Q: What is the target, and where does the binder sit?

A: It is the small subunit of exodeoxyribonuclease 7 from Thermotoga maritima. A 74-residue minibinder covers a mostly helical, hydrophobic surface bordered by charged side chains. All structures and binding outcomes here are computed, not measured.

Q: The target sequence is: MNFEEMMKELEEIVNRLENEDLPLEESIKLFERGVELYRKCKEILQQNRLKIIDVMKELEGEIDASGRDQENELR

The starting binder is: PSEDIRRMLDYLREAGIADGNDDAQAVIDAVENGESADSIREKGRNVPPDNSLGYLTSLVLSAFAPVVSLILRQ

The predicted pose of the binder on its target:
Amino acid sequence: MNFEEMMKELEEIVNRLENEDLPLEESIKLFERGVELYRKCKEILQQNRLKIIDVMKELEGEIDASGRDQENELR
Amino acid sequence: PSEDIRRMLDYLREAGIADGNDDAQAVIDAVENGESADSIREKGRNVPPDNSLGYLTSLVLSAFAPVVSLILRQ
């Protein structure tokens, strides 16, 4: 399930919880599903940010093992 | 708070809903402190959707208040 699909399902869950008269047990299950979708979306956002940061640190680290961008890691 | 509310709070905490977000933490604290459903809903409206993660946080918390309200009416 991709990020956009998870966001869409989360938005639908929230709309139902705000606007429908659902039984309590169903409302709790939907809320818990919503939190799980939040967790997965957050992980994707954080994983992408960490991946970019890791690449930049490798470039700067090899340069900065001595300096910023002076070590020919840019071949 | 009831067992259902405690379970939902545990889910939110484990997901890190309030990480770096004082407005989200205020919603959590309001529920733990037994504030009224109206107070909890108002605090949920104050969670700004200022970036992708902030938007997600605001969505979840906007759904949290109506479910808490439903539990409290039992």

Each variant is compared with the incumbent, the best design so far. What does L53I+I71W do?

A: Predicted affinity falls sharply. Binder L53 lies against target Y38 and K42, whereas isoleucine meets L45 and R49 instead. Binder position 71 still touches target L24. The shifted packing or tryptophan's bulk could be responsible.

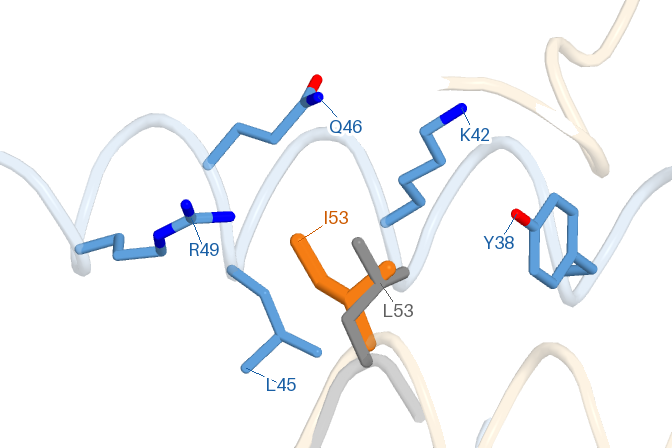
L53I near target Y38, K42, L45 and R49, with the old side chain gray, the new one orange and target residues blue. Only one of the repeated predictions is pictured each time, with dashes for its possible hydrogen bonds; the text counts only contacts that most of the models share.

Q: What about G16Q+T57I?

A: Predicted affinity holds level, so the starting design stays. Binder position 16 loses its backbone hydrogen bond to target K42, and position 57 trades a hydrogen bond to target Y38 for nonpolar contact. Neither bond appears essential.

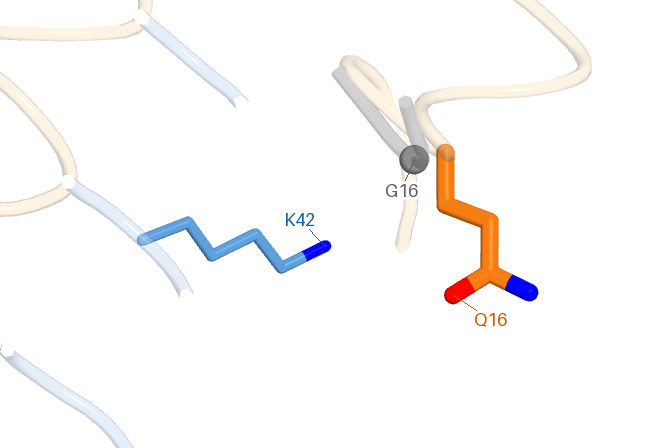
G16Q beside target K42.

Q: And Y11L?

A: Predicted affinity rises, making this the incumbent. The binder's tyrosine touches target E32 and V35, while leucine keeps only E32. That hardly explains the gain, though leucine's stronger helical preference may steady the binder's first helix.

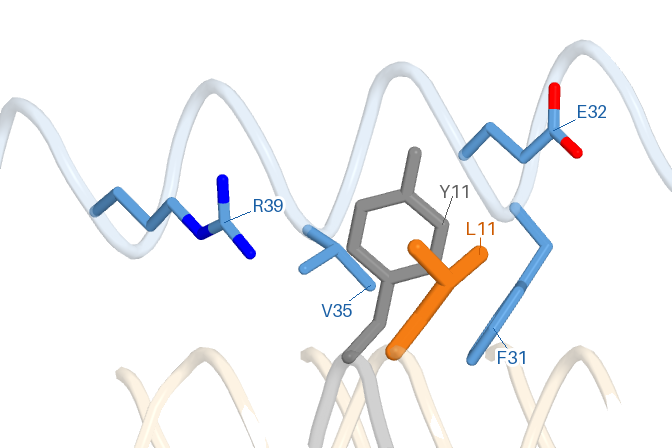
Y11L with target F31, E32, V35 and R39.

Q: How does S62R+L70K fare?

A: There is little change in predicted affinity, and neither replacement is kept. In the binder's fourth helix, S62 only grazes target V14 and E18; arginine rests on V14 and forms a salt bridge with E18. Lysine retains binder L70's contact with target L24, adding S27, a salt bridge to D21 and a hydrogen bond to the L22 backbone. The cost of taking these charges out of water may cancel their benefit.

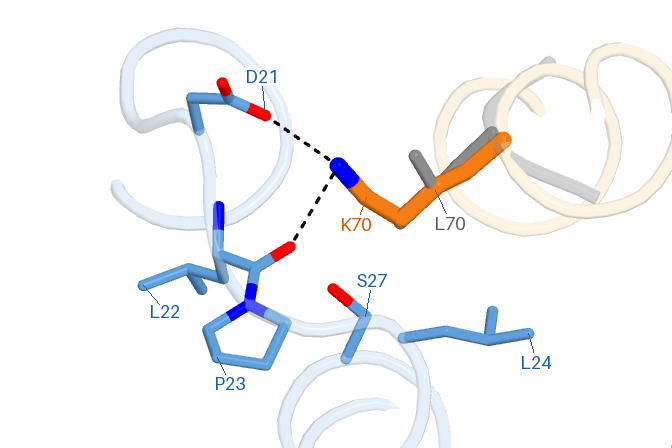
L70K among target D21, L22, L24 and S27.

Q: What happens with P48K+S52P?

A: The pair raises predicted affinity and is carried forward. Binder position 48, in a loop, has no lasting target contact either way, and position 52 touches target L45 before and after. Proline might brace the start of the fourth helix and suit the nonpolar L45, but neither replacement can be credited alone.

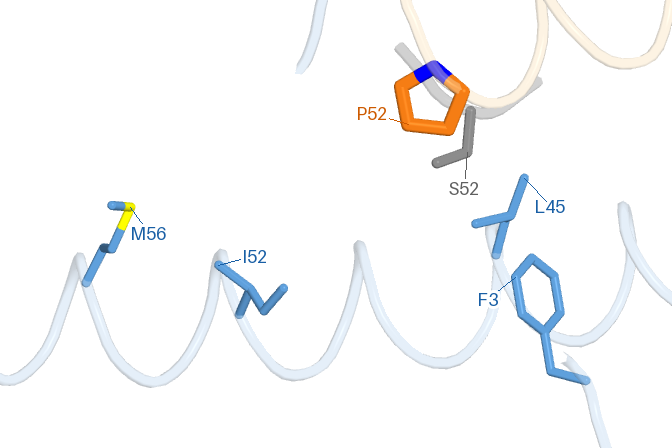
S52P with target F3, L45, I52 and M56.

Q: And S62R+L70K on this background?

A: Predicted affinity again stays about level, and the incumbent stands. Arginine turns binder S62's hydrogen bond to target E18 into a salt bridge, and lysine again reaches target D21 and L22. Elsewhere, the salt bridge from binder R7 to target E32 disappears, possibly offsetting them.

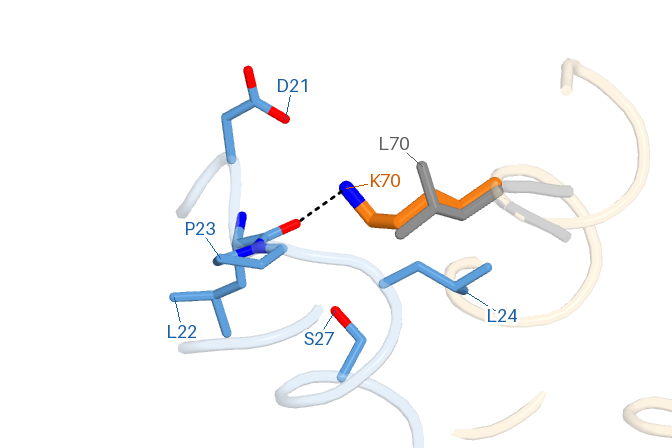
L70K alongside target D21, L22, L24 and S27.

Q: What comes of L11Y+L70T?

A: Predicted affinity falls. Binder Y11 regains target V35, and T70 touches target L24 as leucine does. Undoing the favorable Y11L is a plausible cause, although threonine's smaller nonpolar surface may contribute.

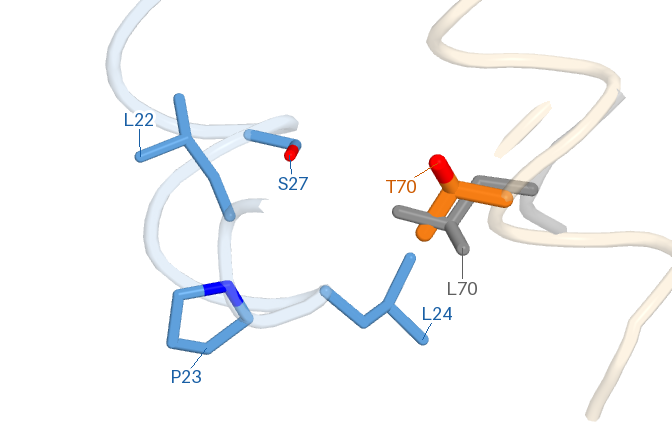
L70T near target L22, P23, L24 and S27.

Q: How about L12F+L70S?

A: This brings a large fall in predicted affinity. Binder F12 meets the same target residues as leucine, F31 and V35, while binder S70 all but loses target L24. Crowding by the ring, lost hydrophobic cover, or both could account for it.

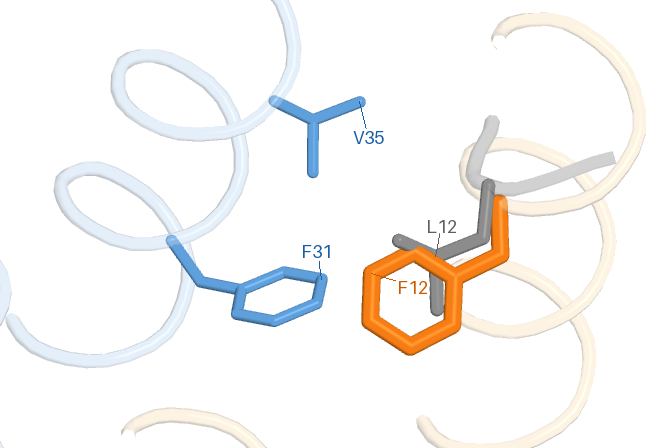
L12F against target F31 and V35.

Q: What does L59A do?

A: It leaves predicted affinity much the same, and leucine is retained. Binder L59 spans target L10 and V14, but alanine reaches only L10, suggesting that this V14 contact is dispensable.

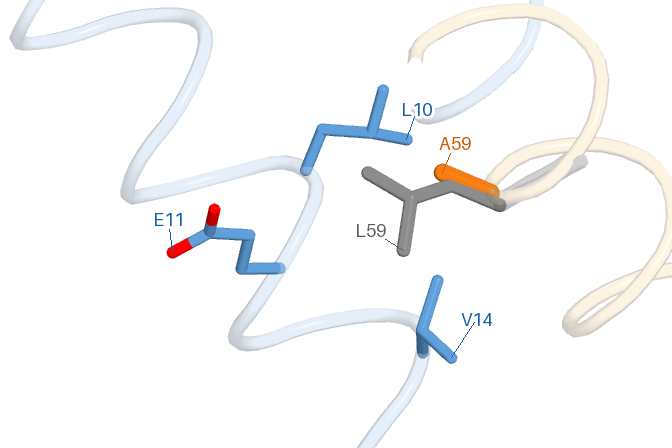
L59A with target L10, E11 and V14.

Q: And I71L?

A: Predicted affinity falls. The incumbent's I71 leans on target I28, whereas leucine meets L24. Isoleucine itself contacts L24 in other designs, so that switch is an incomplete explanation. Its branching near the backbone may simply fit this hydrophobic patch better.

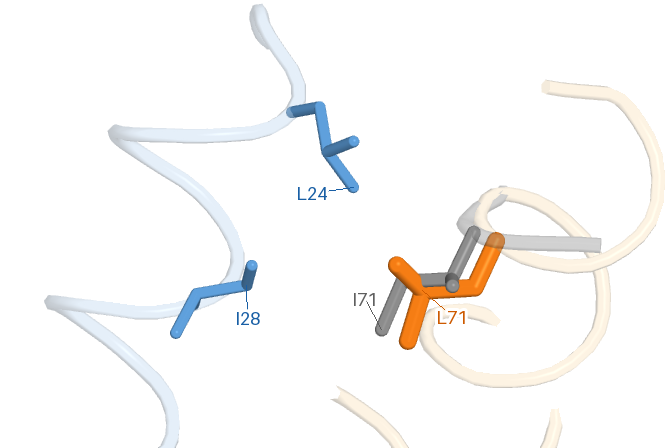
I71L beside target L24 and I28.

Q: What is the result of F64Y?

A: Predicted affinity scarcely moves, and phenylalanine stays. Either binder ring sits against target F31, so the added hydroxyl seems tolerated without offering anything.

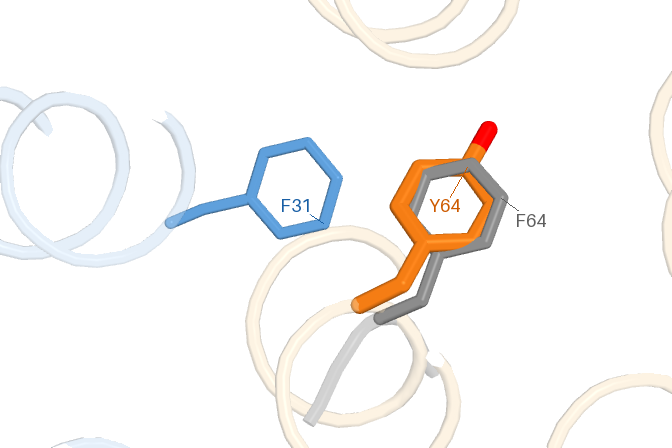
F64Y next to target F31.

Q: How does S62R+P66A compare?

A: A slight rise in predicted affinity makes it the incumbent. Binder R62 replaces serine's hydrogen bond to target E18 with a salt bridge and also lies along V14. Binder A66 settles against target L17 and E18, which proline only brushes. Removing a proline from within the helix may improve its geometry. That would fit the lack of gain from S62R+L70K, but neither replacement appears alone.

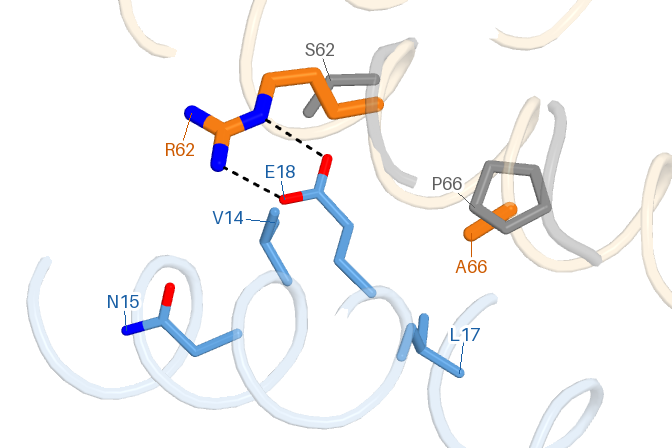
S62R+P66A with target V14, N15, L17 and E18.

Q: What about I17V+L70K?

A: Predicted affinity is essentially unchanged, so the pair is left out. Binder loop position 17 keeps its contact with target Y38. Binder K70 once more adds polar bonds to target D21 and L22 while touching L24, with no evident benefit.

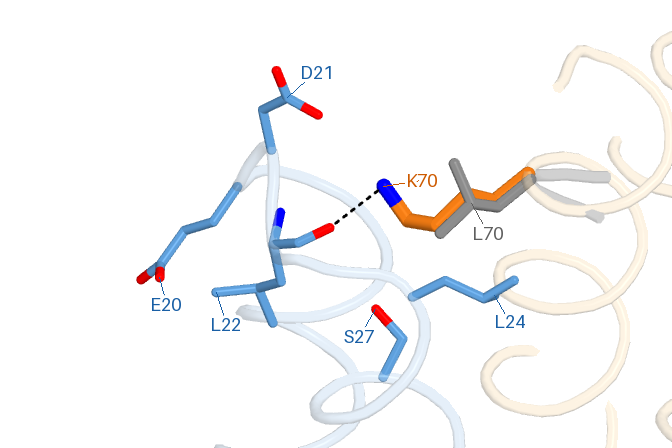
L70K near target E20, D21, L22, L24 and S27.

Q: And I17V alone?

A: Predicted affinity holds steady, and the incumbent remains. Valine, one carbon smaller, still reaches target Y38. This suggests that L70K is also roughly neutral in the preceding pair.

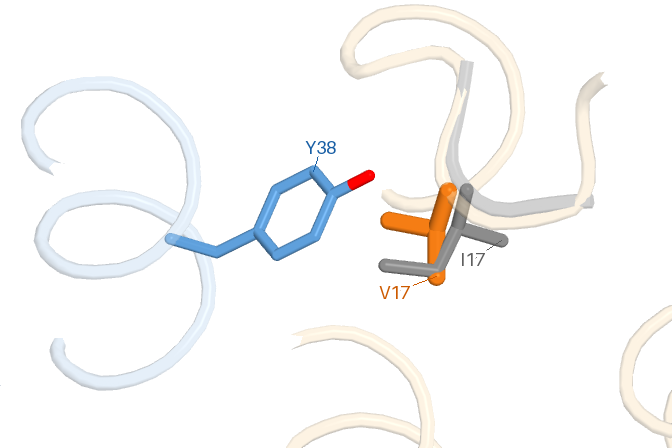
I17V beside target Y38.

Q: Which design is best overall?

A: The one carrying Y11L+P48K+S52P+S62R+P66A. Its predicted affinity is far above the start's, and its interface is modelled with confidence.

Its sequence is: PSEDIRRMLDLLREAGIADGNDDAQAVIDAVENGESADSIREKGRNVKPDNPLGYLTSLVLRAFAAVVSLILRQ

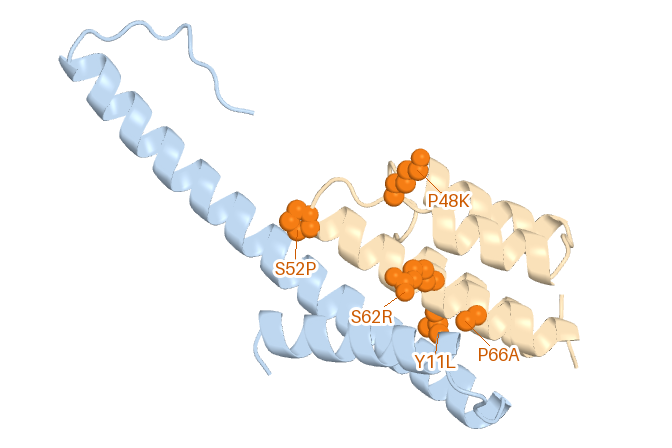
The final complex, with the target pale blue, the binder pale orange and side chains that differ from the start as orange spheres.

Q: What does this target want from a binder?

A: The predictions favor a closely fitted hydrophobic face built on two helices. Binder M8, L12 and F64 cover target F31; binder I17, L53, L56 and V60 surround target Y38; and binder V67, L70 and I71 cover the patch around target L24 and I28. At the edges, binder R7, E14 and R62 pair with target E32, R39 and E18, respectively, although extra salt bridges do not reliably raise predicted affinity.

On the binder, the predictions prefer leucine at 11, isoleucine at 71, K48 together with P52 and, slightly, R62 together with A66. They tolerate smaller nonpolar side chains at 17 and 59, tyrosine at 64 and lysine at 70. They disfavor tyrosine at 11, leucine at 71, and especially L53I+I71W and L12F+L70S, both of which put a bulky ring in place of an aliphatic side chain alongside a second replacement.